User: The target is a PqqD family protein from Bacillaceae.

Target sequence: MLLNEELARDCFYQVNKENTCKELNSQMYIWNQQNNTYYKIGEIGTVIWEYCKYPISEQQIVAMLMEDYEVSKEECEQQVEYFLAELLADNLLVKVDLKGCLE

Starting antibody Fv, numbered sequentially along each chain: VH: EVQLVQSGAEVKKPGSSVKVSCKASGGTFSWYAISWVRQAPGQGLEWMGGINPLYGTTNYAQKFQGRVTITADESTSTAYMELSSLRSEDTAVYYCARGRNKTLPFDFDSWGQGTLVTVSS VL: NFMLTQPHSVSESPGKTVTISCTRSSGSEFFLVVYWYQQRPGSAPTTVIYRIEERPSGVPDRFSGSIDSSSNSASLTISGLKTEDEADYYCQSLDFDLDAAVFGGGTKLTVL

In silico complex, binder last:
């Protein structure tokens, strides 16, 4: 109950596996076949993308980034929130069906 | 709504430099890439380079490598393009353009009004 | 390094349909991604098509974009032509190796 309540309060995200990833010259590109476009993913975005290969929450992403990078919590939260929202809008990420997330 | 406002027209002598500003209003400046595109009289659009304001990373078209410097000031939400060693063929309208977001830096969804730079002796 | 080739000019009568082509000079391991900009005299460019076929808010549905599935080419189609459509039109793509924008040479559309 306690663990499930904590999970139910966070939305979980995962990469949309129907998109194709490709690296060229140390840049990562994601091909979205539904809208026929490539998305350029920078260095920090690539790290976040790798975390999202399995279901992960925004708070977990922030925690993992702060272990590896010198960044304030407030700035990290803002940048992660913005990045996730951009990827969701273009169906590069999906929300995972956990309690209360996909409503 | 995001609006890009550029500095006014300039007349320059050959061999000098010009620095054009592009102030963004609305939205969070550091979340977008800014590119510079020029257009000589009667000619097409030519990409010069761009900057990611959050990281300060730049990339320049090979033609302008060594003569162009693009910078950004987050505190004033302003990007700058400086072109040195000016020649008469640098006479053009210079535009700044904003990428739709960090992951679509070349999807230009907003353009500045343009800045005419005239290089004459 | 590649080039995007557009016809220099096209013309057509009001109410008719025009198609402006944009051809990439060489193949790539990436699919062709294209944006279309309209530039009226004395004005900055504005987007009429992004991501091959998408229209920004406020662009009429008589503007459409497409790509040839078997080629390195894209098209901007303007149906029901109006005199206000008279402008220069530019296609633009990216060079993935150079991390750079590439513009076509532009097409002057005249509506007679």
């Amino acid at each position: 109950m306690l663990l499930n309540e904590e999970l139910a309060r966070d939305c979980f995200y995962q990469v949309n596996k129907e998109n194709t990833c490709k690296e060229l010259n140390s840049q990562m590109y994601i091909w979205n076949q539904q809208n026929n476009t490539y998305y350029k993913i920078g260095e920090i975005g690539t790290v976040i993308w790798e975390y999202c290969k399995y279901p992960i929450s925004e708070q977990q992403i922030v925690a993992m980034l702060m272990e590896d990078y010198e960044v304030s919590k407030e700035e990290c939260e803002q940048q992660v929130e913005y990045f996730l929202a951009e990827l969701l809008a273009d169906n590069l990420l999906v929300k995972v069906d956990l309690k209360g997330c996909l409503e | 709504e995001v609006q890009l406002v550029q500095s006014g027209a300039e007349v320059k002598k050959p061999g000098s430099s010009v620095k054009v500003s592009c102030k963004a209003s609305g939205g969070t400046f550091s979340w977008y890439a800014i590119s510079w595109v020029r257009q000589a009289p009667g000619q097409g659009l030519e990409w010069m380079g761009g900057i990611n304001p959050l990281y300060g990373t730049t990339n320049y078209a090979q033609k302008f490598q060594g003569r162009v410097t693009i910078t950004a000031d987050e505190s004033t939400s302003t990007a700058y393009m400086e072109l040195s060693s000016l020649r008469s063929e640098d006479t053009a309208v210079y535009y700044c353009a904003r990428g739709r977001n960090k992951t679509l830096p070349f999807d230009f969804d907003s353009w500045g009004q343009g800045t005419l730079v005239t290089v004459s002796s | 390094n590649f080039m995007l080739t557009q016809p220099h000019s096209v013309s057509e009568s009001p109410g008719k349909t025009v198609t402006i082509s944009c051809t990439r000079s060489s193949g790539s391991e990436f699919f062709l991604v294209v944006y279309w900009y309209q530039q009226r005299p004395g004005s900055a460019p504005t987007t009429v098509i992004y991501r091959i076929e998408e229209r920004p808010s406020g662009v009429p549905d008589r503007f459409s974009g497409s790509i040839d599935s078997s080629s390195n080419s894209a098209s901007l189609t303007i149906s029901g032509l109006k005199t206000e459509d008279e402008a220069d039109y530019y296609c633009q793509s990216l060079d993935f190796d150079l991390d750079a924008a590439v513009f076509g040479g532009g097409t002057k559309l005249t509506v007679l």

Nothing here comes from an assay: structures and binding effects alike are a model's predictions.

What does VH Leu104→Asp, in CDR-H3, do?

Model: It gives a poorer predicted binder. The leucine rests against target Tyr39, whereas the aspartate variant cannot be placed reliably on the target. A short, charged side chain is probably a poor partner for that aromatic surface. The starting design remains the incumbent, the best so far, on which the next step builds.

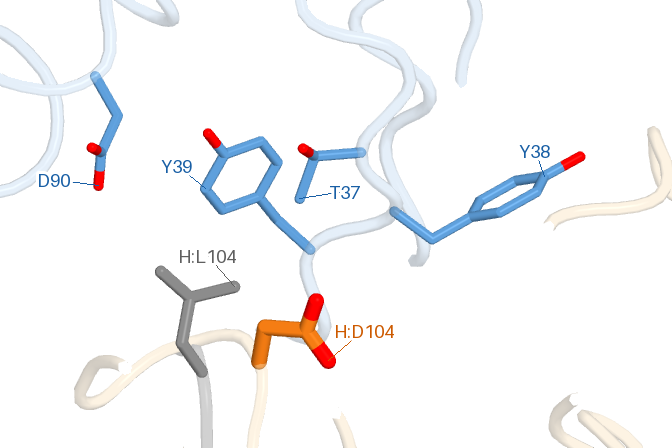
VH Leu104→Asp, with the old side chain in gray, the new one in orange, and target Thr37, Tyr38, Tyr39 and Asp90 in blue. Each close-up shows one of several predicted models, with close polar atoms joined by dashes; the text counts only contacts that most of the models share.

User: What about VH Lys102→Leu, in the same loop?

Model: Predicted binding is much stronger, and this variant becomes the incumbent. The contacts do not explain the gain: lysine and leucine both only graze target Lys40, and VL Val33 loses its packing against target Thr37. One possibility is that removing a positive charge near the target's lysine relieves repulsion.

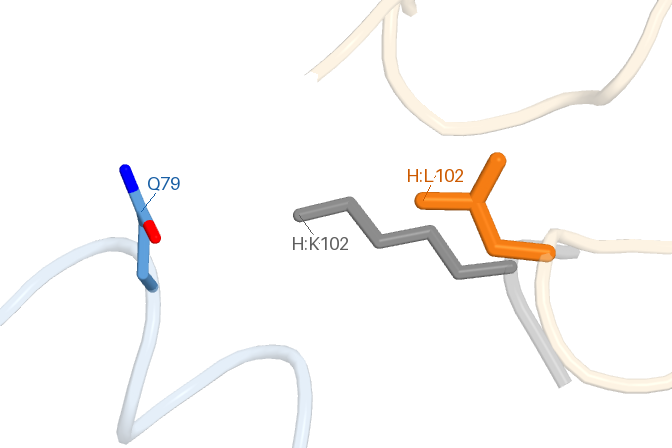
VH Lys102→Leu, shown with target Gln79.

User: How does VL Val33→Asp, in CDR-L1, fare?

Model: It is predicted to destabilize the complex greatly, so valine stays. The valine lightly brushes target Trp31, Asn36, Thr37 and Tyr38. With aspartate the antibody docks differently, and the new residue makes a backbone-to-backbone hydrogen bond with target Tyr38 and lies against Tyr39. The original arrangement may be unable to accommodate a charge beside this uncharged patch.

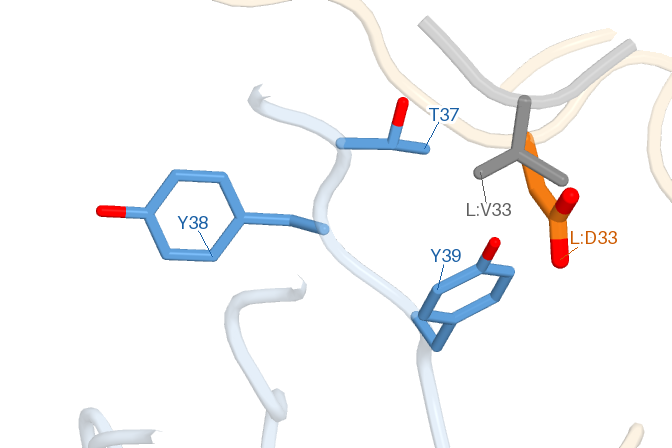
VL Val33→Asp with target Thr37, Tyr38 and Tyr39, the old binder overlaid on the new pose.

User: And VL Phe31→Arg, also in CDR-L1?

Model: This is a far poorer predicted binder and is set aside. The phenylalanine packs against target Trp31 and Tyr38, with a backbone hydrogen bond to the latter. Arginine finds no lasting contact, the antibody shifts, and VH Asn101 loses its hydrogen bond to target Glu86. A long, charged side chain seems ill suited to this aromatic patch.

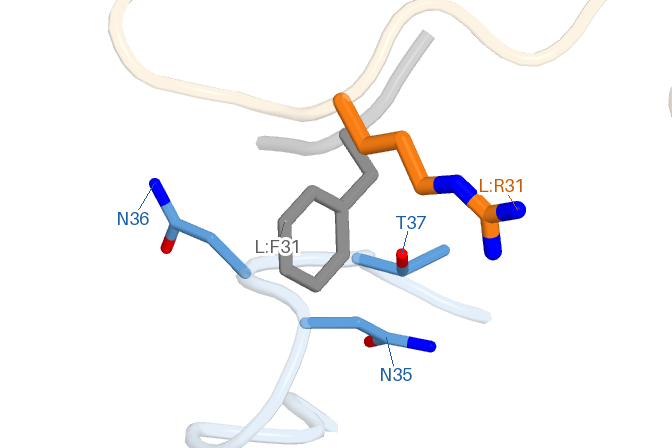
VL Phe31→Arg with target Asn35, Asn36 and Thr37, the old binder overlaid on the new pose.

User: What happens with VH Leu104→His, in CDR-H3?

Model: Predicted binding is weaker, and the incumbent stands. Histidine keeps leucine's contact with target Tyr39, and it also packs against target Tyr38 and hydrogen-bonds to its backbone. VH Pro105 and VH Phe106 engage that tyrosine too. However, VL Glu29 loses its backbone hydrogen bond to target Lys22, and VL Phe30 comes away from target Leu24 and Tyr29. The VH gains apparently fail to repay the VL losses.

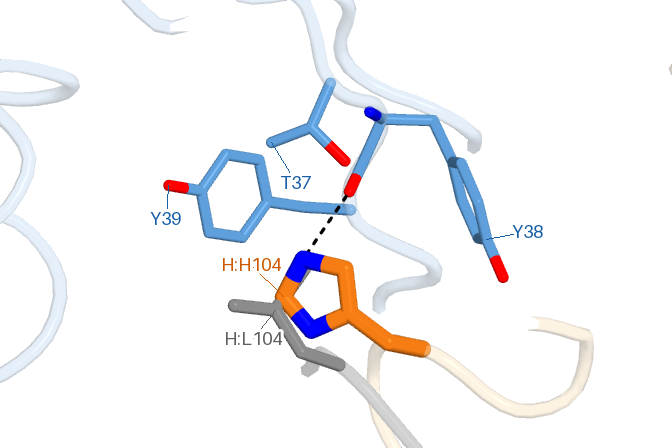
VH Leu104→His, shown with target Thr37, Tyr38 and Tyr39.

User: What does the neighbouring substitution VH Thr103→Tyr do?

Model: It is predicted to stabilize the complex and is carried forward. Threonine touches target Tyr39 and pairs backbone to backbone with target Lys40. Tyrosine keeps that hydrogen bond and trades the Tyr39 contact for packing against target Lys40, Ile41 and the helical residues Tyr82, Phe83, Glu86 and Leu87. The large ring probably helps by filling space between strand and helix. In addition, VH Leu54 and VH Tyr55 now meet target Gln79, and VH Leu102 gains a backbone hydrogen bond to target Tyr82.

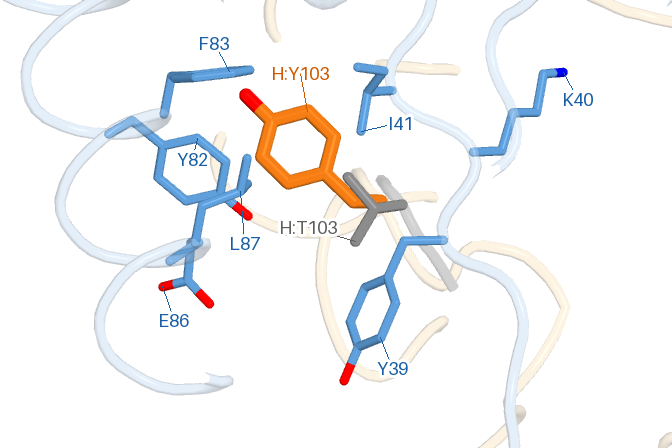
VH Thr103→Tyr, shown with target Tyr39, Lys40, Ile41, Tyr82, Phe83, Glu86 and Leu87.

User: How about VH Leu54→Ile, in CDR-H2?

Model: Predicted binding is about the same, so leucine is retained. Its contact with target Gln79 is not maintained by isoleucine. VH Trp31 picks up packing against that glutamine, while VL Asp99 loses packing against target Lys40. The leucine's contact appears minor or easily replaced.

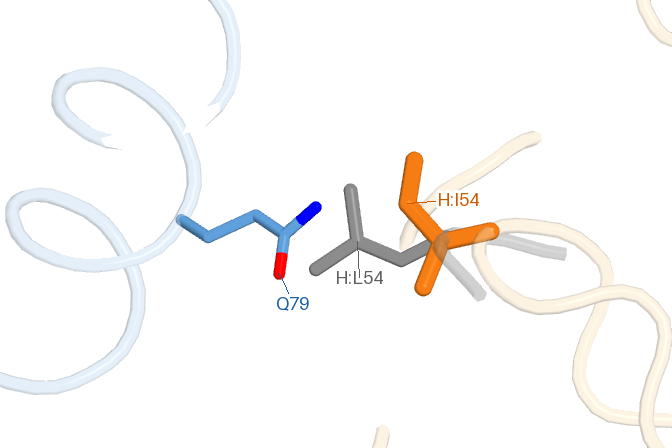
VH Leu54→Ile, shown with target Gln79.

User: What comes of VH Leu102→Met, in CDR-H3?

Model: The variant is neither a better nor a poorer predicted binder, and the incumbent is unchanged. Both residues lie against target Tyr82 and make a backbone hydrogen bond to it, so either nonpolar side chain seems to serve. At target Gln79, VH Trp31 gains packing and VH Tyr55 switches from packing to a hydrogen bond. VL Asp99 again loses packing against target Lys40.

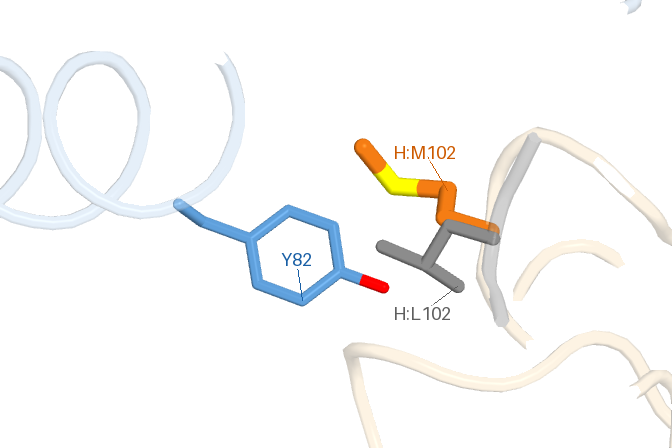
VH Leu102→Met, shown with target Tyr82.

User: The next step is VL Glu29→Tyr, in CDR-L1. What is the result?

Model: Predicted binding is much weaker, so glutamate stays. In the incumbent it makes a backbone hydrogen bond to target Lys22, and in the starting design it forms a salt bridge there. The tyrosine variant has no dependable binding geometry. Lost charge attraction or added bulk could be responsible, but the contacts cannot settle which.

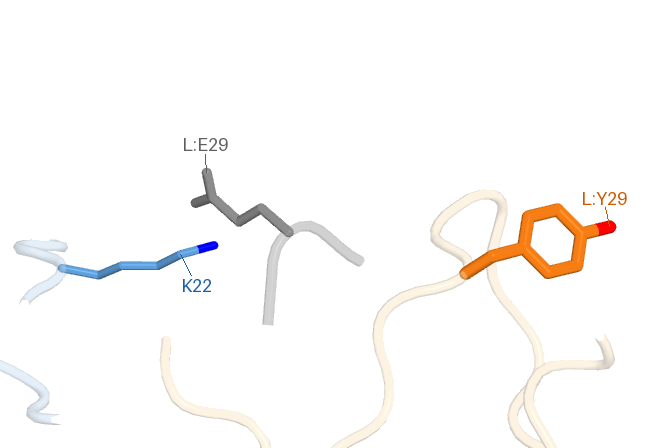
VL Glu29→Tyr with target Lys22, the variant overlaid on the earlier design's pose.

User: And VH Asn101→Met, in CDR-H3?

Model: That substitution is predicted to destabilize the complex severely and is dropped. Asparagine hydrogen-bonds to target Glu86, on a helix, and with methionine the model finds no convincing placement. An amide can donate a hydrogen bond to a carboxylate and methionine's side chain cannot, which may account for the loss.

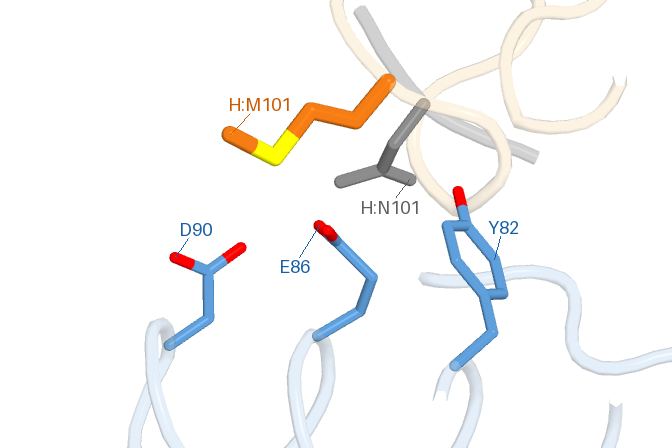
VH Asn101→Met with target Tyr82, Glu86 and Asp90, the variant overlaid on the earlier design's pose.

User: What does VL Phe31→Thr do in CDR-L1?

Model: It leaves predicted binding essentially unchanged, and the incumbent keeps phenylalanine. Threonine preserves the packing against target Trp31 and Tyr38 and the backbone hydrogen bond, and adds a hydrogen bond to that tyrosine. VH Leu104 gains contact with target Thr37, while VL Val33 loses its packing against target Trp31 and Thr37. The ring thus looks dispensable, suggesting that arginine's problem is its charge or length.

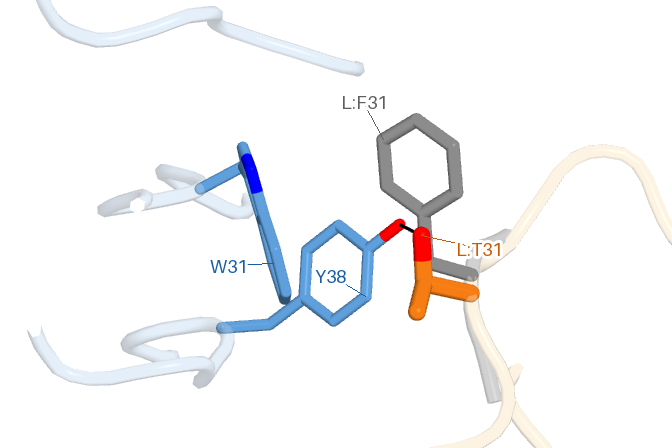
VL Phe31→Thr, shown with target Trp31 and Tyr38.

User: How does VH Tyr103→Asn, in CDR-H3, compare?

Model: It is a poorer predicted binder, so tyrosine remains. Asparagine holds the backbone pairing with target Lys40 and touches target Tyr39 and Ile41, but gives up the helix contacts with Tyr82, Phe83, Glu86 and Leu87. VH Leu102 also loses its backbone hydrogen bond to target Tyr82, although VH Asn101 gains a hydrogen bond to target Asp90. Like threonine, asparagine seems too small to reach the helix.

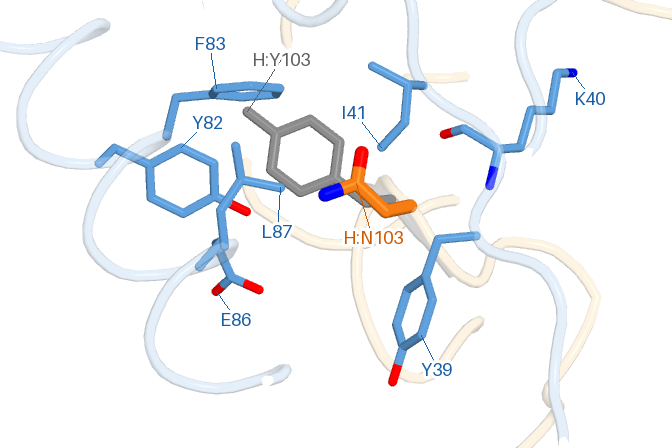
VH Tyr103→Asn, shown with target Tyr39, Lys40, Ile41, Tyr82, Phe83, Glu86 and Leu87.

User: What about VH Trp31→Asn, in CDR-H1?

Model: The complex is predicted to be about as stable as before, and the substitution is not adopted. Asparagine reproduces both tryptophan's packing against target Tyr82 and its backbone hydrogen bond to that residue, so a large ring appears unnecessary. Elsewhere, VH Leu54 gains contact with target Gln78 and Tyr82, and VL Glu53 loses a hydrogen bond to target Asn36.

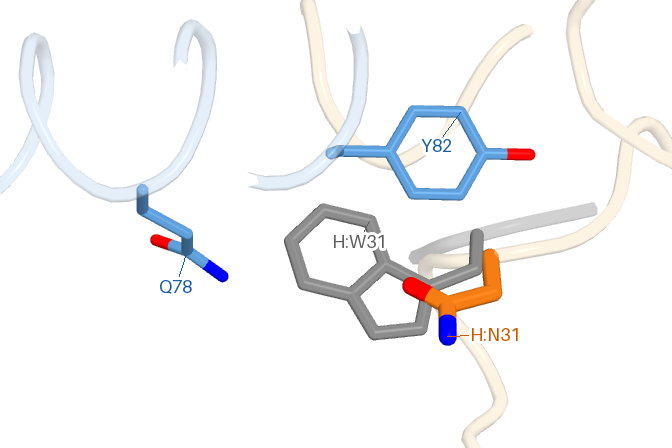
VH Trp31→Asn, shown with target Gln78 and Tyr82.

User: What is the effect of VH Asn101→Ile, in CDR-H3?

Model: Much weaker binding is predicted, and asparagine stays. The incumbent's hydrogen bond to target Glu86 gives way to a complex too uncertain to read contacts from. Isoleucine is branched and nonpolar and, like methionine, presumably leaves that carboxylate without a partner.

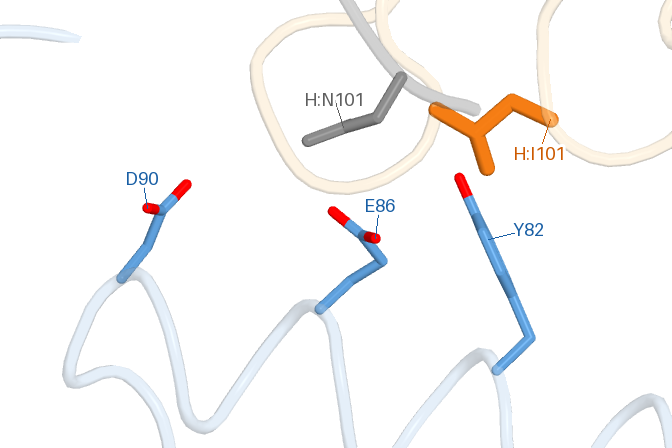
VH Asn101→Ile with target Tyr82, Glu86 and Asp90, the variant overlaid on the earlier design's pose.

User: And VH Leu54→Ala, in CDR-H2?

Model: This is a comparable predicted binder, so the incumbent holds. Alanine only just reaches target Gln79, where leucine packs. VH Tyr55 loses its packing against that glutamine as VH Trp31 gains it. Together with the isoleucine result, this suggests that the side chain at VH position 54 contributes little.

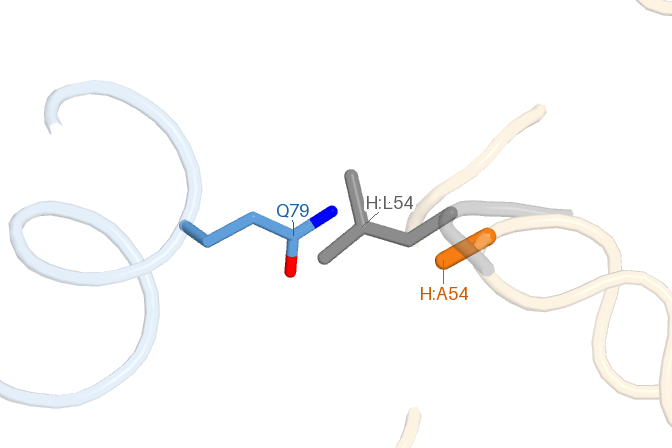
VH Leu54→Ala, shown with target Gln79.

User: How does VH Asn101→Leu fare in CDR-H3?

Model: It makes a far poorer predicted binder and is not kept. Leucine is close to asparagine in shape but lacks an amide to hydrogen-bond with target Glu86, and no trustworthy docking emerges. That points to polarity, more than size, as the requirement here.

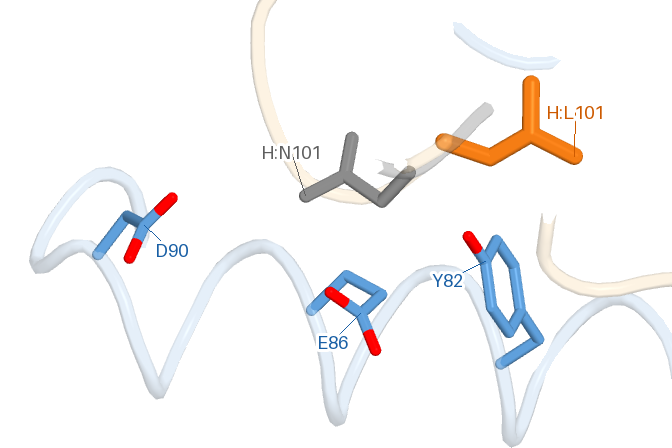
VH Asn101→Leu with target Tyr82, Glu86 and Asp90, the variant overlaid on the earlier design's pose.

User: What about VH Leu104→Pro, in the same loop?

Model: Proline is predicted to destabilize the complex greatly, so leucine stays. Where leucine sits against target Tyr39, the variant yields no reliable structure of the complex. Like aspartate and histidine, proline probably fails to match leucine's nonpolar fit. It also restricts the backbone, which may disturb the adjacent pairing of VH Tyr103 with target Lys40.

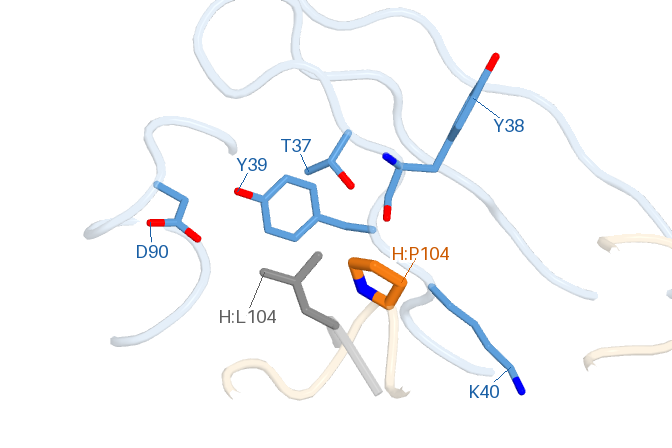
VH Leu104→Pro with target Thr37, Tyr38, Tyr39, Lys40 and Asp90, the variant overlaid on the earlier design's pose.

User: What does VH Ser30→Arg, in CDR-H1, do?

Model: The variant is a better predicted binder and becomes the incumbent. Serine has no consistent contact with the target, whereas arginine forms a salt bridge with target Glu75 and a hydrogen bond to target Gln78, both helical residues. Its reach and positive charge plausibly explain the gain. At target Gln79, VH Trp31 adds packing and VH Tyr55 a hydrogen bond, while VL Asp99 loses packing against target Lys40 but still forms a salt bridge with it.

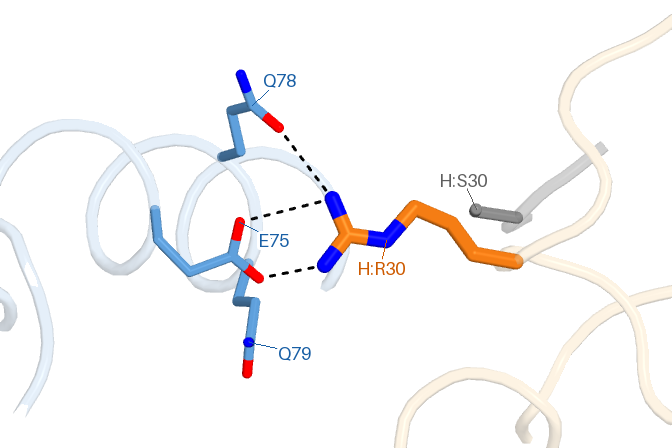
VH Ser30→Arg, shown with target Glu75, Gln78 and Gln79.

User: Which design is best overall?

Model: The one carrying VH Ser30→Arg/Lys102→Leu/Thr103→Tyr, with VL unchanged. It is a far better predicted binder than the start, and its interface is modelled with confidence.

Its sequence: VH: EVQLVQSGAEVKKPGSSVKVSCKASGGTFRWYAISWVRQAPGQGLEWMGGINPLYGTTNYAQKFQGRVTITADESTSTAYMELSSLRSEDTAVYYCARGRNLYLPFDFDSWGQGTLVTVSS VL: NFMLTQPHSVSESPGKTVTISCTRSSGSEFFLVVYWYQQRPGSAPTTVIYRIEERPSGVPDRFSGSIDSSSNSASLTISGLKTEDEADYYCQSLDFDLDAAVFGGGTKLTVL

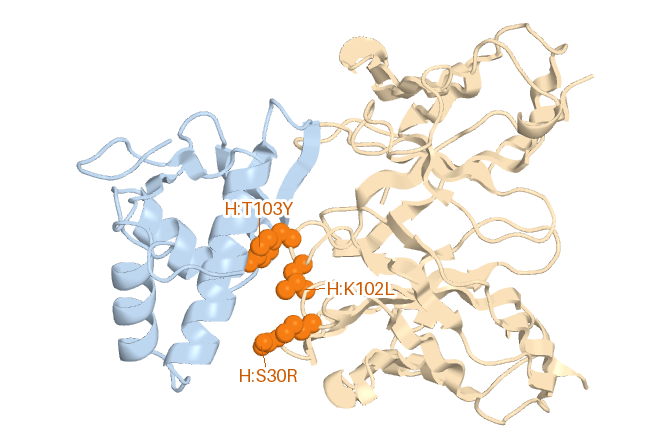
The whole final complex, with the target in pale blue, the binder in pale orange and the side chains that differ from the start as orange spheres.

User: What does this target want from a binder?

Model: The predictions favor a CDR-H3 that links the target's strand around Tyr39 and Lys40 to its helix around Tyr82 and Glu86. That means asparagine at VH 101 to hydrogen-bond with target Glu86, and leucine or methionine rather than lysine at VH 102. It also means tyrosine at VH 103 to span strand and helix, and leucine at VH 104 against target Tyr39. Arginine at VH 30 extends the interface to target Glu75.

On VL, they favor glutamate at 29 near target Lys22, with phenylalanine or threonine at 31 and valine at 33 against target Trp31 and Tyr38. VH 31 and VH 54 tolerate the substitutions tried.

The changes to avoid, as modelled, are nonpolar residues at VH 101, small side chains at VH 103, aspartate, histidine or proline at VH 104, tyrosine at VL 29, and charges facing the target's aromatic patch, such as arginine at VL 31 or aspartate at VL 33.